Scientist: The target is the XkdN-like protein from Brevibacillus.

Target sequence: MTDDLLKALLDADKKPEKEVPLKRFGTFRIRALDDQEIEDSQERATFGKTVDQTKKALIMIQKATIEPDWSHPDLLAKYETQDPVKVVEKTLLPGERIKLVSEILDLSGYDIGTAVDQVKN

Starting minibinder: NEISETGYEFIIMMSELKKIAVKAKMDEEGATEETEAMMKELKELLKLFKRRLREARRRRRAQQ

Predicted starting complex, target first:
Amino acid sequence: MTDDLLKALLDADKKPEKEVPLKRFGTFRIRALDDQEIEDSQERATFGKTVDQTKKALIMIQKATIEPDWSHPDLLAKYETQDPVKVVEKTLLPGERIKLVSEILDLSGYDIGTAVDQVKN
Amino acid sequence: NEISETGYEFIIMMSELKKIAVKAKMDEEGATEETEAMMKELKELLKLFKRRLREARRRRRAQQ
């Protein structure tokens, strides 16, 4: 193992961050999710044996977003809720949700495009 | 490499989100050949991936 590889491993930030431009809002900042956070998102979105995929995605967005603060008091007041996930739901359009989730998954190390290709072949 | 159960779960999630977005576009702008084709493809992909996830879960349980 080279010294450069060892240093990279020692310095690795398990939760990398990036900026995501959204046309309506400007720049969001997101971070990667770890396995526990992904599992929690699915558990909170599971009702009986069915996973509510929209809710799972909204929870992942809420957990991964560094900026904006979905718990900002003014946002909670605007949507008359104490639940930041409800703020995400009320704020984001379907295409914005897809863009953010796609970037969150990529940042977390998942390559959805490659996985689809492997299944079809 | 084989797709994990988590991988299938993410593909299913993304496909459901895309279905909702395509449906919203169809409701707002009217259906086109392109959006109808996209919806058909997403439904077929969901069937495939849900089947593969069920099969993967059965294999895991049979080994316990």
């Amino acid at each position: 193992m080279t010294d450069d590889l060892l240093k990279a491993l020692l310095d690795a930030d398990k939760k990398p961050e990036k900026e995501v431009p959204l046309k309506r809002f400007g720049t969001f900042r997101i971070r990667a999710l770890d396995d526990q956070e992904i599992e929690d998102s699915q558990e909170r979105a599971t009702f009986g044996k069915t996973v509510d995929q929209t809710k799972k995605a909204l929870i992942m967005i809420q957990k991964a977003t560094i900026e904006p603060d979905w718990s900002h008091p003014d946002l909670l007041a605007k949507y008359e809720t104490q639940d930041p996930v409800k703020v995400v739901e009320k704020t984001l359009l379907p295409g914005e949700r897809i863009k953010l989730v796609s970037e969150i998954l990529d940042l977390s190390g998942y390559d959805i495009g490659t996985a689809v290709d492997q299944v079809k072949n | 490499n084989e797709i994990s159960e988590t991988g299938y779960e993410f593909i299913i999630m993304m496909s459901e989100l895309k279905k909702i977005a395509v449906k919203a576009k169809m409701d707002e702008e009217g259906a086109t050949e392109e959006t109808e084709a996209m919806m058909k493809e997403l439904k077929e992909l969901l069937k495939l991936f849900k089947r593969r996830l069920r099969e993967a879960r059965r294999r895991r349980r049979a080994q316990q």

All structures and outcomes here come from computation rather than an assay.

What do the binder mutations I3Q, L17F and K18V do?

Colleague: They are predicted to impair binding severely. In the parent, meaning the best design so far, binder Ile3 sits in a loop against target Ala115 and Val119. On helix 1, Leu17 meets target Ala57, Ile98 and Val101, while Lys18 grazes Ile98. The mutant cannot be placed reliably, and no single mutation can be blamed.

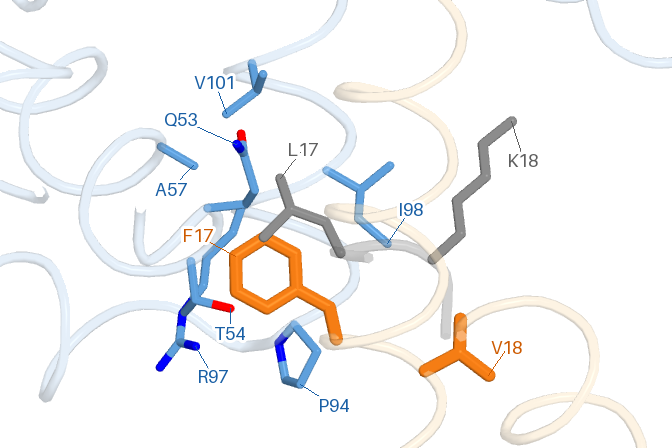
L17F and K18V near target Ala57, Ile98 and Val101, with old side chains gray, new ones orange and target residues blue. Dashes in these pictures mark polar contacts in a single prediction; the discussion ignores those that don't recur across predictions.

Scientist: How about M14Y with E41Q?

Colleague: That mutant comes out behind in the prediction. Binder Met14 lies against target Val101, Ser102 and Leu105, whereas the bulkier tyrosine meets Ile98 and Ile112. On helix 2, neutral Gln41 loses the salt bridge to target Lys120. Binder Glu9 also loses its hydrogen bond to target Gln42, and Ile11 some of its packing.

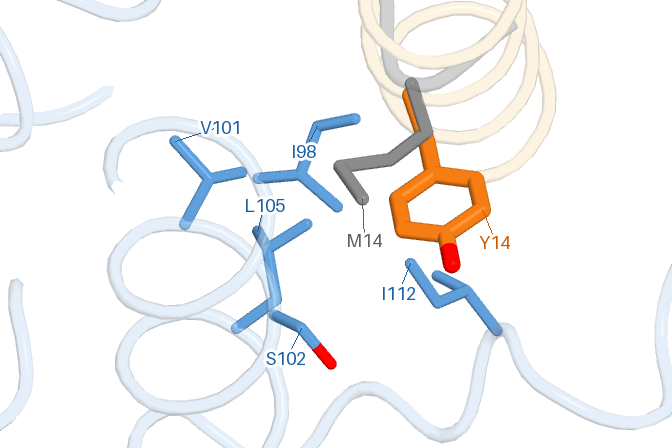
M14Y among target Ile98, Val101, Leu105 and Ile112.

Scientist: And E9Q, I20H and R52I?

Colleague: They are expected to reduce affinity. Binder His20 gains a hydrogen bond to target Thr54, but Gln9 loses the one to Gln42. Position 52 gives up a faint contact with target Val119, and binder Ile3 stops packing there. The losses may outweigh the new bond.

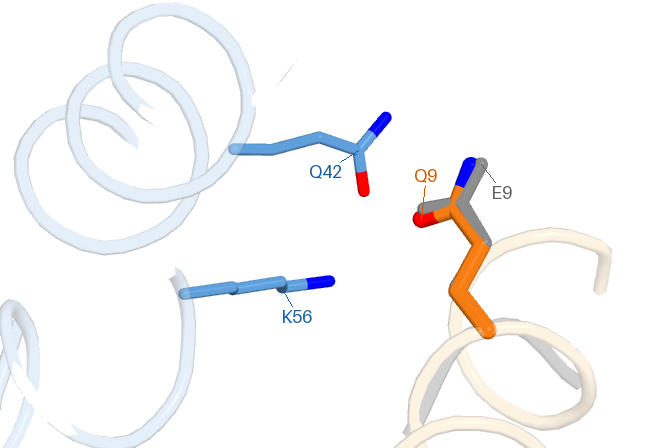
E9Q beside target Gln42 and Lys56.

Scientist: What happens with N1Q and E9H?

Colleague: Predicted binding falls sharply. Binder Asn1 only brushes target Gln118, so replacing Glu9, the partner of target Gln42, seems the likelier cause. There is no dependable mutant structure to check that against.

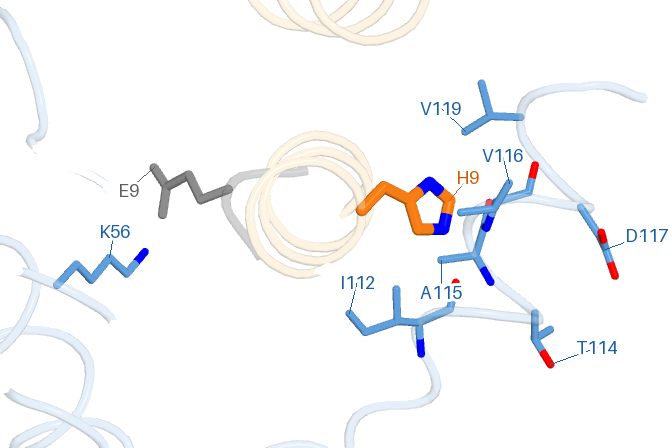
E9H overlaid on the parent's pose, with target Lys56, Ile112 and Val116.

Scientist: What about L17R and L45M?

Colleague: The pair is predicted to be strongly deleterious, leaving the binder's placement uncertain. Binder Leu45 normally rests against target Lys120, and Leu17 occupies a nonpolar patch. Burying arginine's charge in that patch would plausibly be costly, though L45M may contribute.

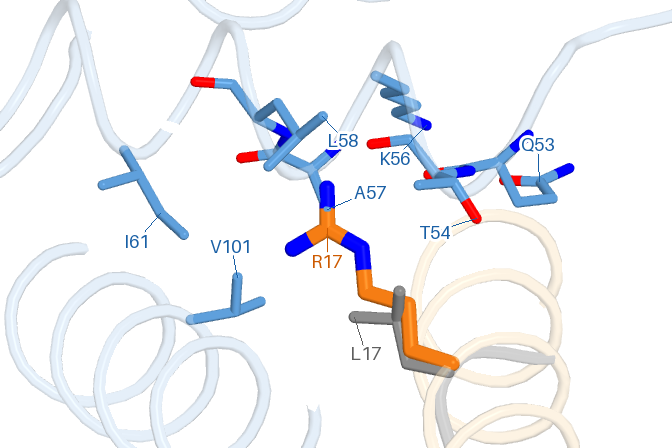
L17R overlaid on the parent's pose, with target Gln53, Ala57 and Val101.

Scientist: How does M14L fare?

Colleague: It is predicted to impair binding. Leucine keeps target Val101 and Leu105 but trades Ser102 for Ile112. Binder Ala21 gains target Pro94, yet the Glu9 hydrogen bond goes, Ile11 leaves target Ile112, and Phe49 leaves target Val116. As with tyrosine, a shape unlike slender methionine may shift the neighbouring packing.

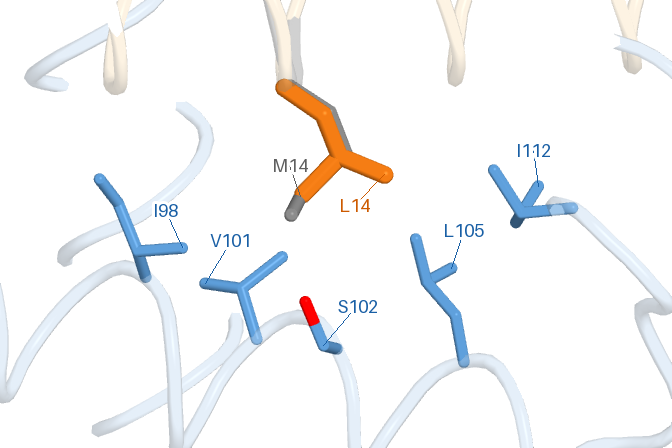
M14L among target Val101, Ser102, Leu105 and Ile112.

Scientist: And F10L, I11M and E29D together?

Colleague: They come out far behind in the prediction, with no trustworthy pose. In the parent, Phe10 contacts target Ile38, Met60, Leu105 and Tyr110, while Ile11 contacts target Ile112, Ala115 and Val116. Binder Glu29 has no stable partner, so I suspect the changes to the nonpolar face, but their effects cannot be separated here.

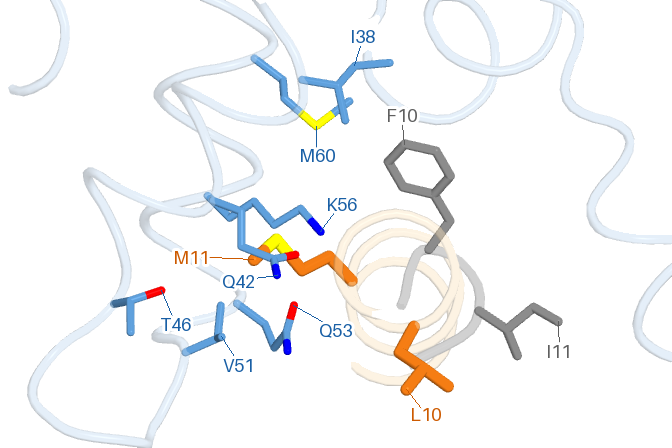
F10L and I11M overlaid on the parent's pose, with target Ile38, Lys56 and Met60.

Scientist: What does F10P do?

Colleague: Lower affinity is expected. Proline retains target Leu105 and Tyr110 and adds Ile112, but no longer reaches Ile38 or Met60. Binder Thr6, Glu9 and Ile12 lose contacts too, although Met13 gains target Leu105. Proline is short and lacks a backbone hydrogen-bond donor, so it may underfill the pocket and distort helix 1.

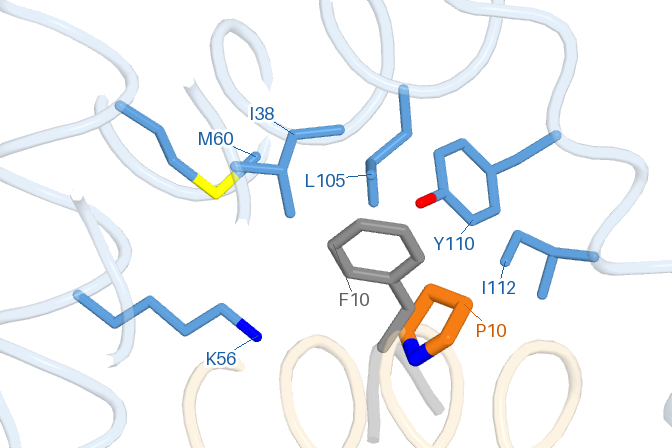
F10P near target Ile38, Met60, Leu105 and Tyr110.

Scientist: How about E9G, M14L and E34A?

Colleague: This mutant is predicted to impair binding greatly, and its contacts are unresolved. M14L is already unfavorable alone, while glycine removes the side chain that bonds to target Gln42 and may loosen the helix. Binder Glu34 has no lasting target contact to lose.

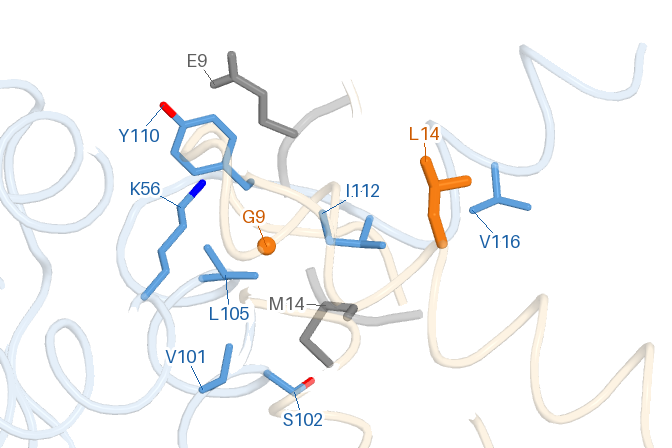
M14L and E9G overlaid on the parent's pose, with target Lys56, Val101 and Leu105.

Scientist: What about F10M with E36K?

Colleague: The pair is predicted to improve binding, and this mutant becomes the parent. Binder Met10 keeps target Ile38, Met60 and Leu105 and exchanges Tyr110 for Lys56, while binder Ile12 eases off target Gln53. A flexible chain may fit this pocket better than a rigid ring. Binder Lys36, like the glutamate before it, has no regular target partner, but its contribution cannot be excluded.

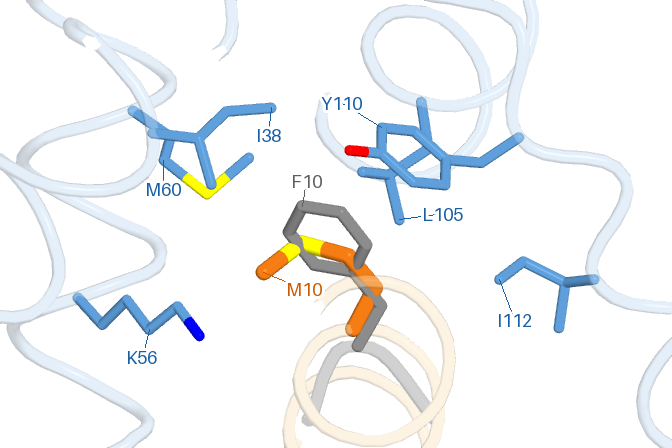
F10M among target Ile38, Lys56, Met60 and Leu105.

Scientist: And M13W, M14L and L17Y?

Colleague: A large loss of affinity is expected. Binder Met13 nestles among target Gln53, Lys56, Ala57 and Met60, with Met14 and Leu17 sharing target Val101. Two large rings could crowd this face, on top of the unfavorable M14L, though the prediction is too uncertain to show it.

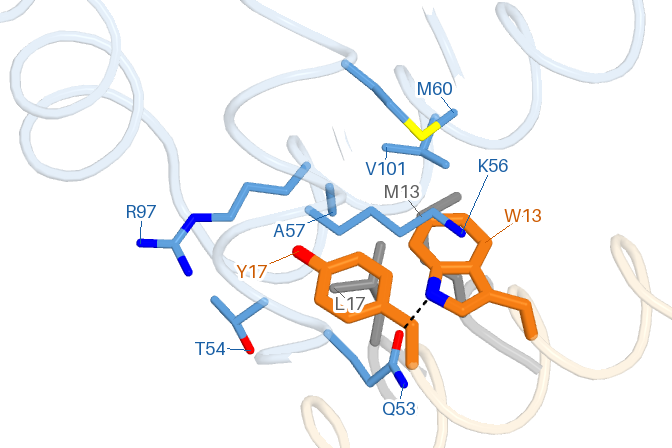
M13W and L17Y near target Gln53, Ala57, Met60 and Val101.

Scientist: What do I12Q, L48K and R57Y do?

Colleague: They fall far behind in the prediction, without a settled binding mode. Binder Ile12 and Arg57 only skim target Gln53 and Gln42, respectively, but Leu48 on helix 2 leans on target Val119. Putting a charge at that nonpolar contact is one plausible cause.

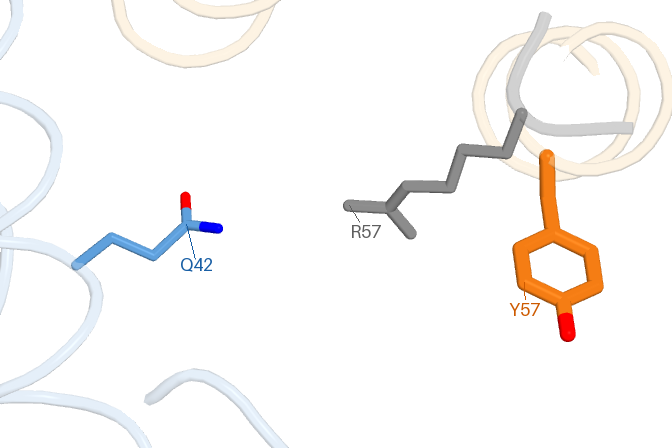
R57Y overlaid on the parent's pose, with target Gln42.

Scientist: How does L17F fare alone?

Colleague: It is predicted to be highly deleterious. Leucine's fit against target Ala57, Ile98 and Val101 gives way to an unreliable pose. Phenylalanine is also hydrophobic, so size and shape probably matter here. That agrees with the arginine and tyrosine mutants, and could account for the first mutant too.

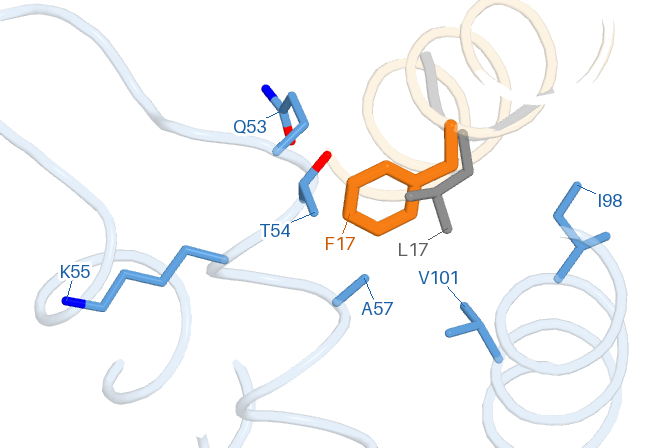
L17F overlaid on the parent's pose, with target Ala57, Ile98 and Val101.

Scientist: What about E9M, E41M and R52L?

Colleague: They are expected to reduce affinity sharply. In this parent, Glu9 touches target Gln42, Glu41 pairs with target Lys120, and Arg52 lies against target Val119. Replacing these charged side chains with nonpolar ones may remove interactions that orient the binder, but the new contacts cannot be read.

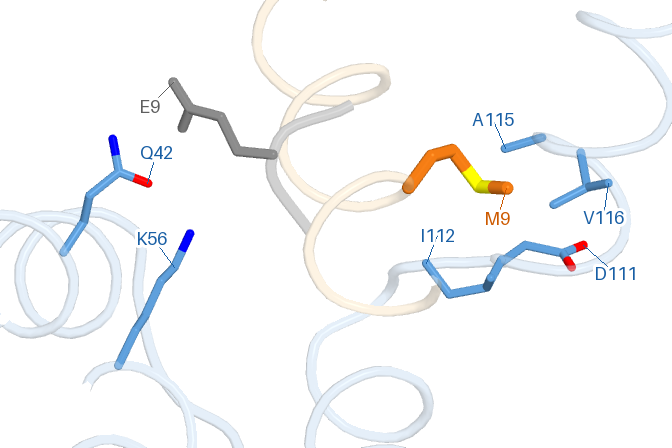
E9M overlaid on the parent's pose, with target Gln42 and Lys56.

Scientist: And M10L?

Colleague: It comes out ahead in the prediction and is carried forward. Leucine holds target Ile38, Met60 and Leu105, and regains Tyr110 in place of Lys56. The pocket seems to suit a medium aliphatic side chain. The earlier loss with F10L therefore probably involves its companion mutations.

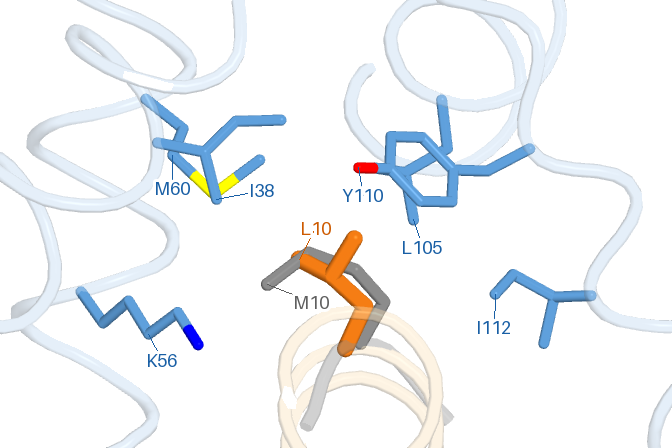
M10L among target Ile38, Met60, Leu105 and Tyr110.

Scientist: What happens with G7M, E16V and I20V?

Colleague: Together they are expected to enhance affinity, so this mutant becomes the parent. Binder Gly7 hardly reaches target Tyr110, whereas methionine covers Tyr110, Ile112 and Ala115. Val16 still meets target Gln53, Val20 still grazes target Thr54, and binder Ile3 gains target Gln118. The Glu9 hydrogen bond and Glu41 salt bridge both disappear, so neither seems essential. Added nonpolar burial at position 7 is a likely reason, though no mutant isolates it.

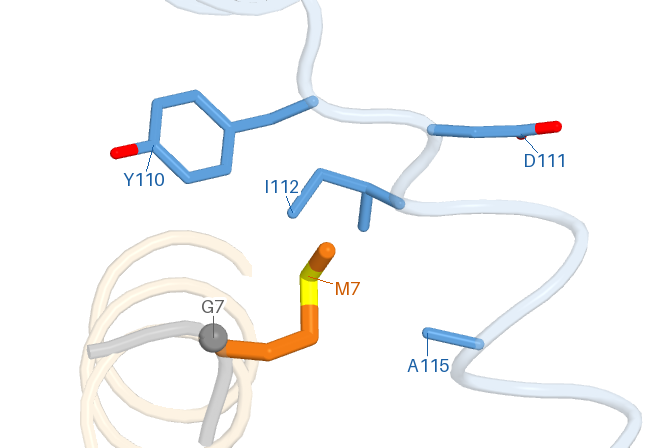
G7M beside target Tyr110, Ile112 and Ala115.

Scientist: How about M13Q with L45F?

Colleague: That pair is predicted to impair binding. Binder Gln13 keeps target Lys56 and Ala57 but loses Gln53 and Met60, and position 45 switches from target Lys120 to Val116. A polar amide may be a poor partner for Met60, but either mutation could be responsible.

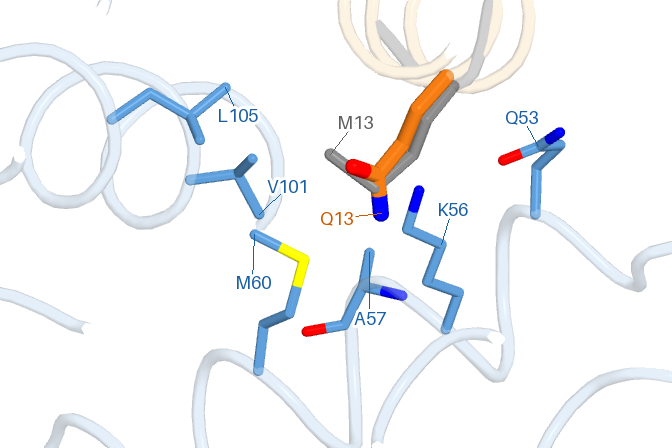
M13Q near target Gln53, Lys56, Ala57 and Met60.

Scientist: Which design is best overall?

Colleague: The one carrying G7M, F10L, E16V, I20V and E36K. It comes out far ahead of the start in the prediction, with a confidently modelled interface.

Its sequence: NEISETMYELIIMMSVLKKVAVKAKMDEEGATEETKAMMKELKELLKLFKRRLREARRRRRAQQ

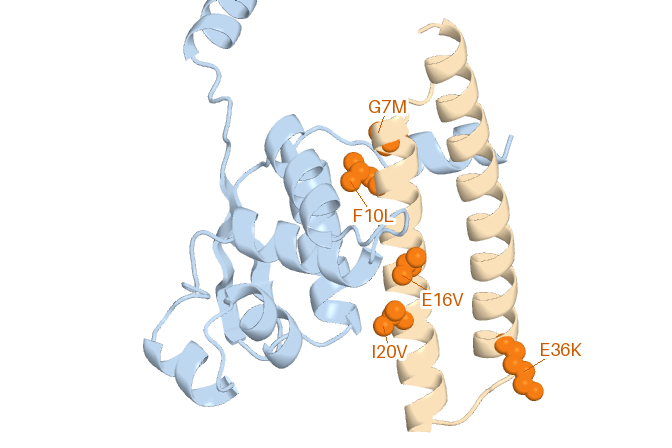
The final complex, with the target pale blue, the binder pale orange and side chains that differ from the start as orange spheres.

Scientist: So what does this target want from a binder?

Colleague: The predictions favor an aliphatic face on helix 1. At its centre, binder Leu10 meets target Met60, Leu105 and Tyr110, Met13 meets target Ala57 and Met60, and Met14 and Leu17 share target Val101. Binder Met7 and Ile11 extend that face over target Ile112 and Ala115. Nonpolar binder residues Ile3, Leu48 and Phe49 gather around target Val119, along with Tyr8.

They favor leucine at positions 10 and 17 and methionine at 14, and disfavor proline at 10, leucine at 14 and phenylalanine at 17. Combined mutations also argue, less firmly, against large rings at 13 and 14, charges at 17 and 48, and replacing Glu9. Above all, the predictions favor nonpolar side chains of the fitting shape, since hydrophobicity alone does not appear to be enough.